Designing a minibinder against SdhE

A phenylalanine ends the chain of the FAD assembly factor SdhE from Pseudomonadota, placing an aromatic ring at the tip of a short tail. This protein was the target for a 67-residue minibinder.

Target sequence: MTGDAELETRRKRLLYRSVYRGNKENDILLGQFAQAHIEGFGALELDQYERLLNTSDNDIFDWITGKADVPPEADTPVLRQLLAFKVRF

Starting binder: SLKKEIDEAIKELSKNGGESYEKLKNLFSKKWSPDFVDYLFKQAKEQSKNSKEELKKFIKLFYKFFQ

This is the structural model for those sequences.
């Protein structure tokens, strides 16, 4: 049992959660982001990303679109990457 | 149908870019929230850098998720 295998299992689980939230807008935004970034996430980034995924869809959407400011307690490097992420194809 | 209207507006981007762009935003707003549509279309316009062919590629991909 290696730490790399645990990280990869966690990446796959969080990618699944990003794509299948059940909110069509956030499925696209978070799914695109995770597909682009999650392979580069280590344990710290996965912790930050999992906390983000535990946040409500409305809050995440409002932050991405600029309708609400990010509160200090949610302001992580991973969230900043998400906010800077340009939808790419 | 909404699909046909979107397909036709995408084809018209080469001729009537500004009008077709706004029409596409309105069509996508029938199912997606206007704020989301505005966000995605701003991303597409910024990344396409005035290339109508690149803009069409982004919008076709949005439509893939729209269905």
């Amino acid at each position: 049992m290696t730490g790399d295998a645990e990280l990869e299992t966690r990446r796959k689980r969080l990618l699944y959660r990003s794509v299948y939230r059940g909110n069509k807008e956030n499925d696209i935004l978070l799914g695109q982001f995770a597909q682009a970034h999650i392979e580069g996430f280590g344990a710290l980034e996965l912790d930050q990303y999992e906390r983000l995924l535990n946040t409500s869809d409305n809050d995440i959407f409002d932050w991405i679109t600029g309708k609400a400011d990010v509160p200090p307690e949610a302001d992580t490097p991973v969230l900043r990457q998400l906010l800077a992420f340009k939808v790419r194809f | 149908s909404l699909k046909k209207e979107i397909d036709e507006a995408i084809k018209e981007l080469s001729k009537n870019g500004g009008e077709s762009y706004e029409k596409l935003k309105n069509l996508f707003s029938k199912k997606w929230s206007p704020d989301f549509v505005d966000y995605l279309f701003k991303q597409a316009k910024e990344q396409s850098k005035n290339s109508k062919e690149e803009l069409k590629k982004f919008i076709k991909l949005f439509y893939k998720f729209f269905q």

All structures and binding effects described here were computed, and none was tested by experiment. Each design introduced swaps into the current lead, the best binder up to that point, and was compared with it. The starting binder, which could not be placed reliably on the target, served as the first lead.

Design 1. S33E/Q43K/Q47E put charges in the binder's loop between helices 2 and 3 and in helix 3 itself, at positions with no established target partners. When it came to these swaps, predicted binding got worse. The placement remained uncertain, so no contact could explain the decline.

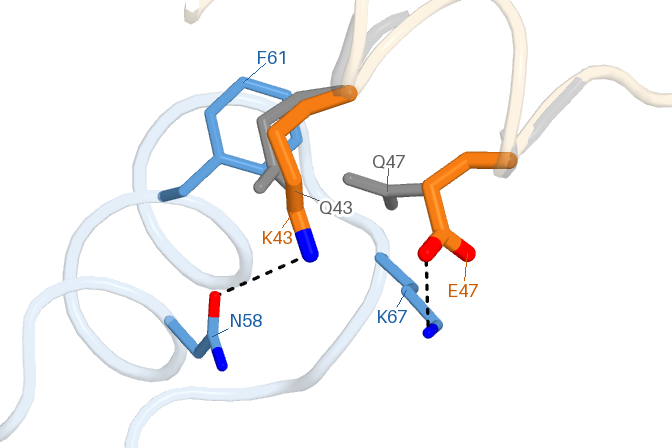
Q47E and Q43K with target N58, F61 and K67, the old binder overlaid on the new pose; in close-ups, old side chains are gray, new ones orange and target residues blue. Each close-up shows one of several predicted models, with close polar atoms joined by dashes; only those that persist from model to model count as bonds in the text.

Design 2. Y39F/F65Y removed a hydroxyl from helix 3 and added one to helix 4, where neither original ring had known contacts. This form of the binder was predicted to grip the target about as tightly. It still lacked a dependable binding mode, and the lead was unchanged.

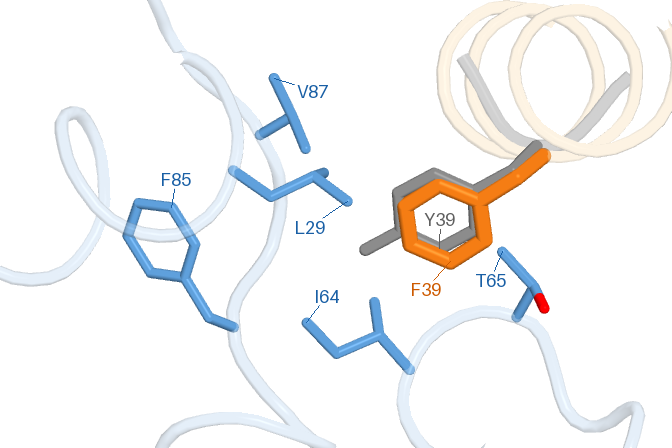
Y39F with target L29, I64, T65, F85 and V87.

Design 3. K31Y/F65Y placed tyrosines in helices 2 and 4, again replacing residues without defined partners. The predicted effect on binding was detrimental. With no trustworthy model of the complex, the cause was unclear.

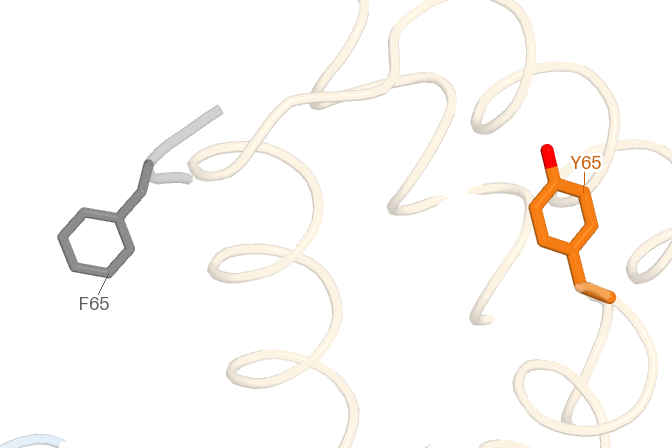
F65Y, the old binder overlaid on the new pose, with no target residue near enough to draw.

Design 4. Q43Y/L61M introduced a ring into helix 3 and a flexible nonpolar chain into helix 4, at sites whose contacts were unknown. For this pair, computed binding got worse. The binder's position stayed unresolved, and the starting sequence remained the lead.

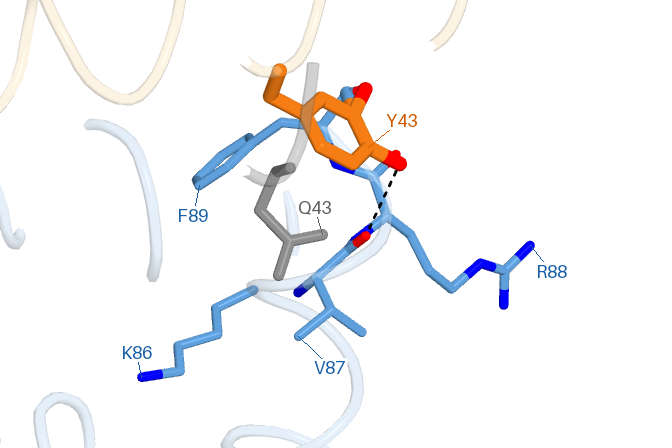
Q43Y with target K86, V87, R88 and F89.

Design 5. K31F/W32F put phenylalanines at the end of helix 2 and in the following loop, where neither old residue had an assignable contact. This form was predicted to grip the target more tightly and became the current lead. A credible interface now appeared: binder F31 made a backbone hydrogen bond to target K24, and binder F32 lay against target K24, E25 and I28. The smaller ring at 32 may have fitted this helical surface better, but the swaps were not tested separately.

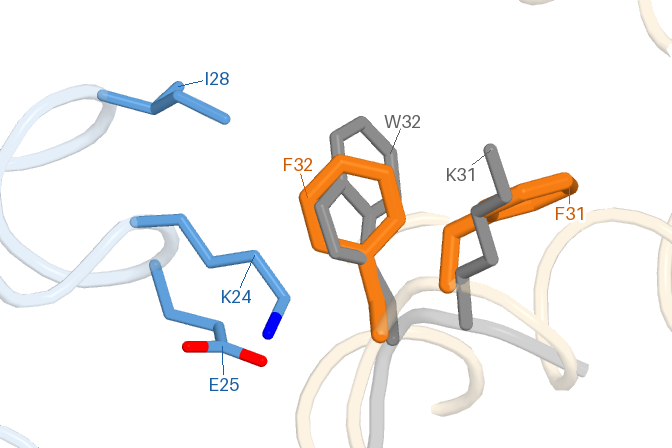
W32F and K31F with target K24, E25 and I28.

Design 6. L61F enlarged a helix 4 residue that touched the target's terminal F89. Its predicted effect on binding was favorable, and it was carried forward. The new ring kept that contact and also reached target I28. It probably filled a nonpolar space between the target's helix and tail that leucine could not span.

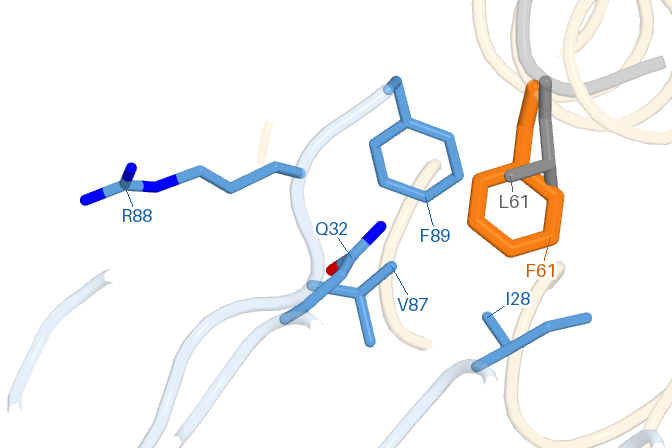
Binder L61F with target I28, Q32, V87, R88 and F89.

Design 7. F36Y added a hydroxyl to a helix 3 ring nestled among target E25, I28, L29 and F61. When it came to this swap, predicted binding got far worse, and the binder could no longer be positioned with confidence. The largely nonpolar pocket probably offered the hydroxyl neither room nor a partner to compensate for the water it would lose.

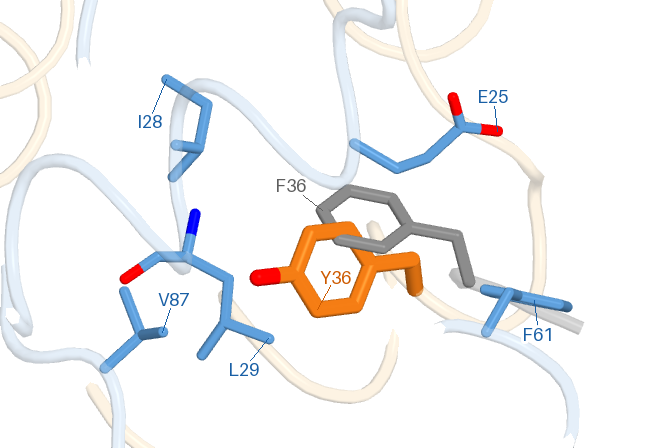
F36Y with target E25, I28, L29, F61 and V87.

Design 8. D35L/Y39W/F61R altered helices 3 and 4. Binder D35 had touched target F61 and formed a salt bridge with target K67. Binder Y39 had met target L29, I64, T65 and V87, while binder F61 linked target I28 and F89. This form was predicted to grip far less tightly. Binder W39 kept the same neighbors, but L35 lost the salt bridge, and R61 lost target I28 despite hydrogen bonding to the backbone of target F89. That terminal residue also traded binder Q43, A44 and Q47 for L40, F58 and F62. The lost charge pair and rearranged tail were both plausible causes.

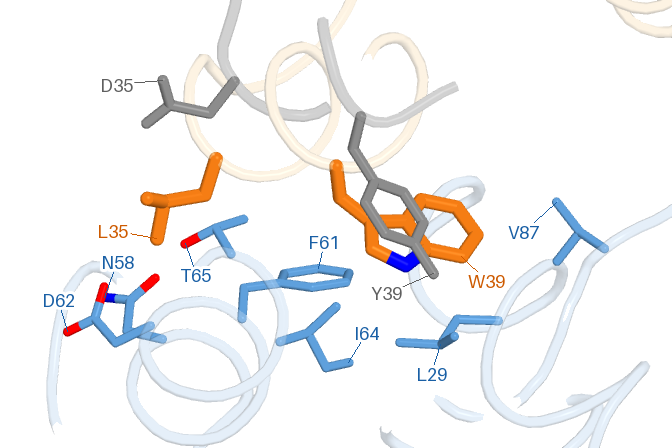
Y39W and D35L with target L29, N58, F61, D62, I64, T65 and V87.

Design 9. D35E/A44L lengthened two helix 3 residues: the aspartate beside target F61 and K67, and an alanine touching target F89. The computed effect on binding was detrimental. Binder E35 preserved both the ring contact and the salt bridge, whereas L44 made no consistent contact. Leucine may have been too bulky beside the tail, although a cost from the longer acid could not be excluded.

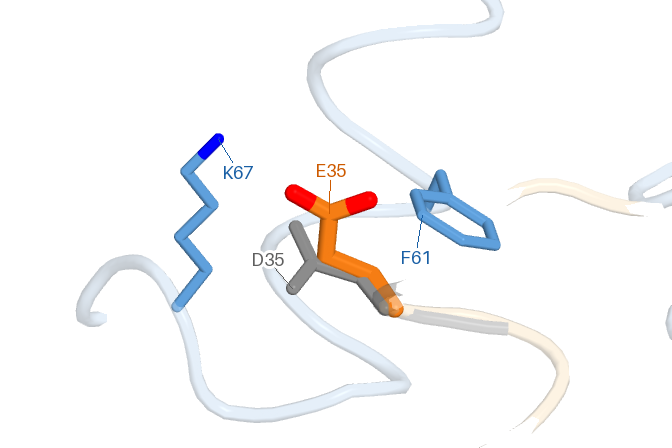
D35E with target F61 and K67.

Design 10. F36L/K57D replaced the ring among target E25, I28, L29 and F61, and reversed the charge of a helix 4 lysine touching target F89. With these swaps, predicted binding got far worse. Binder L36 fell short of target I28, and binder F32 lost target E25. Binder D57 still touched target F89. Leucine probably underfilled the pocket, and aspartate may have been repelled by the target's terminal carboxylate.

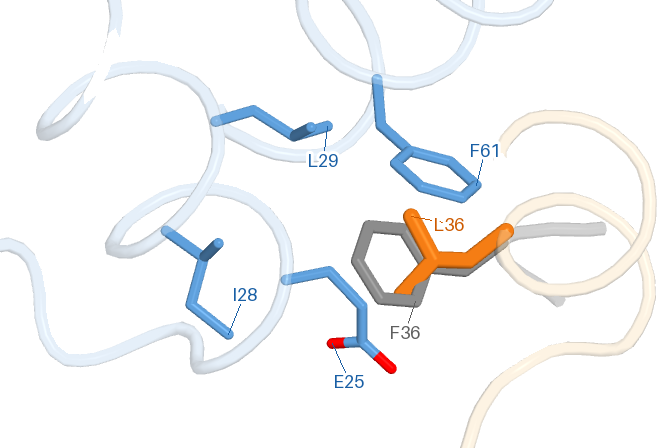
F36L with target E25, I28, L29 and F61.

Design 11. Y39F/E54A removed the hydroxyl from the ring facing target L29, I64, T65 and V87, and shortened a helix 4 glutamate that had no regular partner. This form was predicted to grip more tightly and became the current lead. Binder F39 retained target L29, I64 and T65, though not V87 in this model, while A54 stayed off the interface. Phenylalanine may have suited the mostly nonpolar patch, or alanine may have stabilized its helix. Y39F had also appeared in design 2 without a predicted gain, but with a different companion swap and no settled interface.

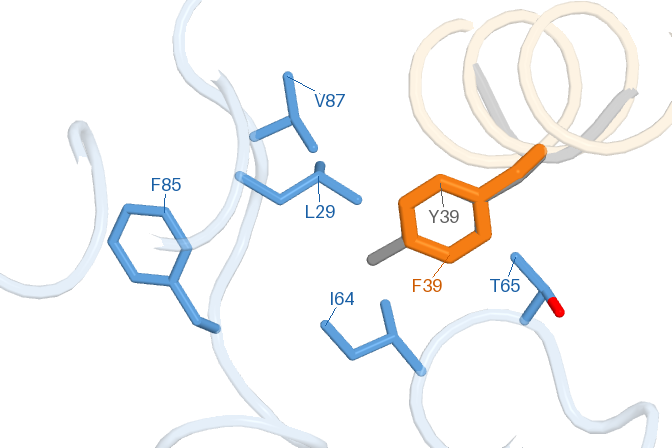
Y39F with target L29, I64, T65, F85 and V87.

Design 12. K3E/K60R/F65Y changed a helix 1 lysine away from the interface, a helix 4 lysine touching target F89, and a ring resting on target I28. The predicted effect on binding was roughly neutral, and the lead stood. Binder Y65 kept its contact, while E3 and R60 made no lasting ones. Position 65 seemed more tolerant of a hydroxyl than position 36, perhaps because it was more exposed.

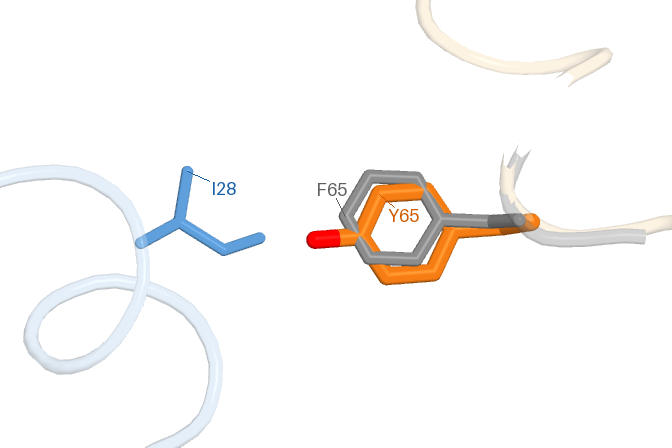
F65Y with target I28.

Design 13. F32V/L40M/F65L changed the loop ring against target K24, E25 and I28, a helix 3 leucine against target V87, and the helix 4 ring against target I28. When it came to this combination, predicted binding got better, and it became the current lead. Binder V32 retained only target E25, L65 still met target I28, and F31 lost its backbone hydrogen bond to target K24. Binder M40, however, reached both target V87 and F89. A better hold on the tail may have outweighed the losses.

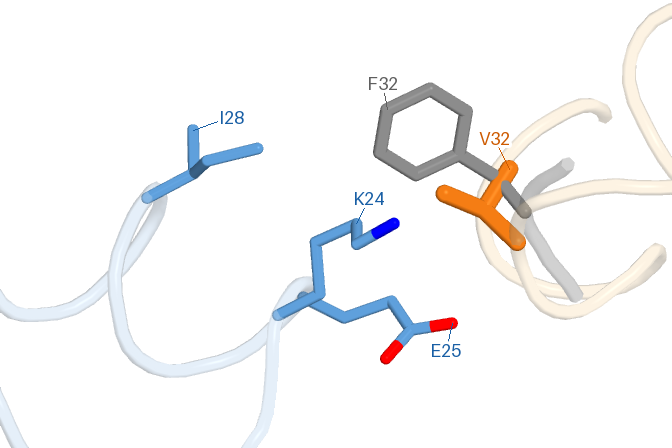
F32V with target K24, E25 and I28.

Design 14. P34I/M40L replaced a noncontacting proline at the start of helix 3 and the methionine spanning target V87 and F89. This form was predicted to grip less tightly. Binder I34 found no partner, and L40 touched only target V87. The lost tail contact was a likely cause, though removing proline could also have altered the start of the helix.

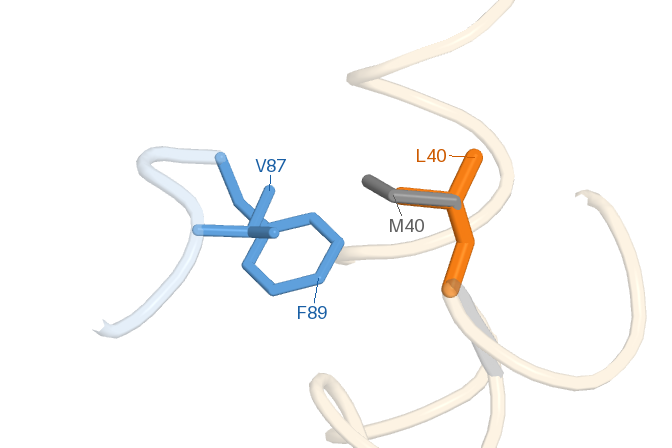
M40L with target V87 and F89.

Design 15. M40L alone changed the side chain lying against target V87 and F89. Its predicted effect on binding was detrimental. Leucine again kept target V87 and lost F89. This single swap isolated the value of methionine, whose longer, unbranched chain probably reached the terminal ring more easily.

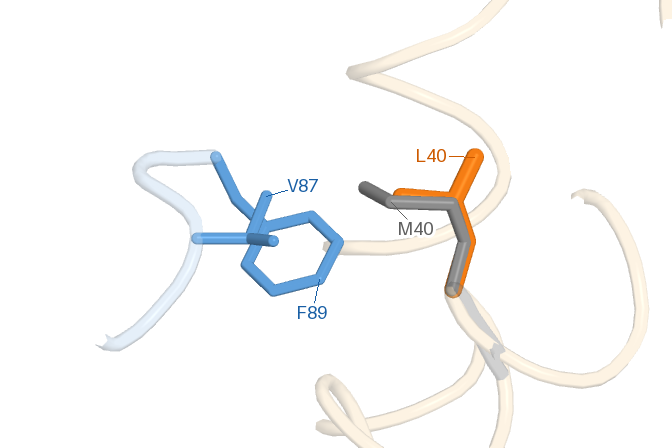
M40L with target V87 and F89.

Design 16. K30G/V32F/L65Y replaced a noncontacting helix 2 lysine, the valine against target E25 and the leucine against target I28. For these swaps, predicted binding stayed about where it was. Binder F32 regained target K24 and I28, and F31 touched target K24, but Y65 only grazed target I28 and G30 made no contact. The added contacts brought no net benefit, possibly because glycine weakened the helix or tyrosine fitted loosely.

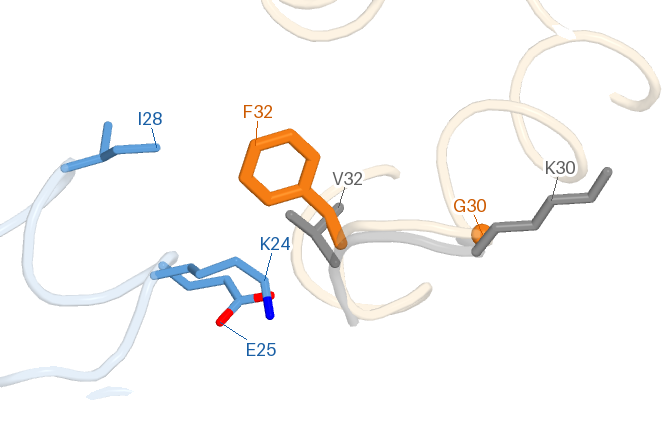
V32F and K30G with target K24, E25 and I28.

The best binder overall was design 13, which carried K31F/W32V/Y39F/L40M/E54A/L61F/F65L. It was predicted to bind far better than the start, with a confidently modeled interface.

Final binder: SLKKEIDEAIKELSKNGGESYEKLKNLFSKFVSPDFVDFMFKQAKEQSKNSKEALKKFIKFFYKLFQ

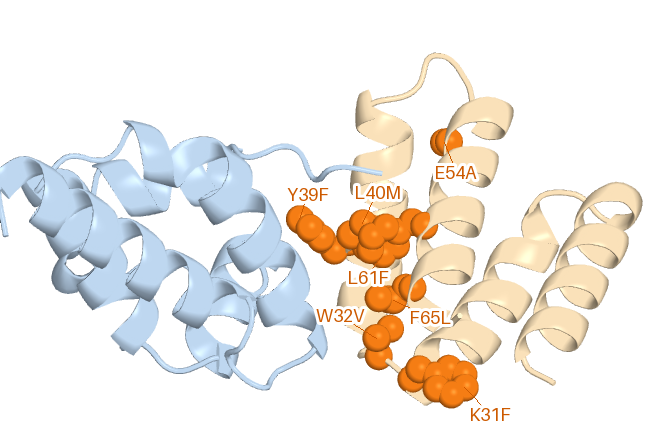
The final complex, with the target pale blue, the binder pale orange and side chains that differ from the start shown as orange spheres.

For this target, the predictions favored a nonpolar core supplied by binder helices 3 and 4. They favored phenylalanine at binder position 36, among target E25, I28, L29 and F61, and at position 61, linking target I28 and F89. Binder F39 covered target L29, I64, T65 and V87 in the final model, although its advantage over tyrosine was never isolated. The target's tail was best served by methionine at 40, with the small A44 and the long K57 of the binder also meeting target F89.

Polar contacts bordered this core. Binder D35 and E46 formed salt bridges with target K67 and K86, respectively. Binder Q43 and Q47 hydrogen bonded to the backbone of target V87, and S33 made a backbone hydrogen bond with target E25. Binder positions 32 and 65 appeared more forgiving, accepting either aliphatic or aromatic side chains.

The predictions argued most directly against tyrosine at binder position 36 and leucine at 40 or 61. On the weaker evidence of combined swaps, they also disfavored shrinking F36, removing the acid at 35, enlarging A44, or placing an acid at 57 or arginine at 61.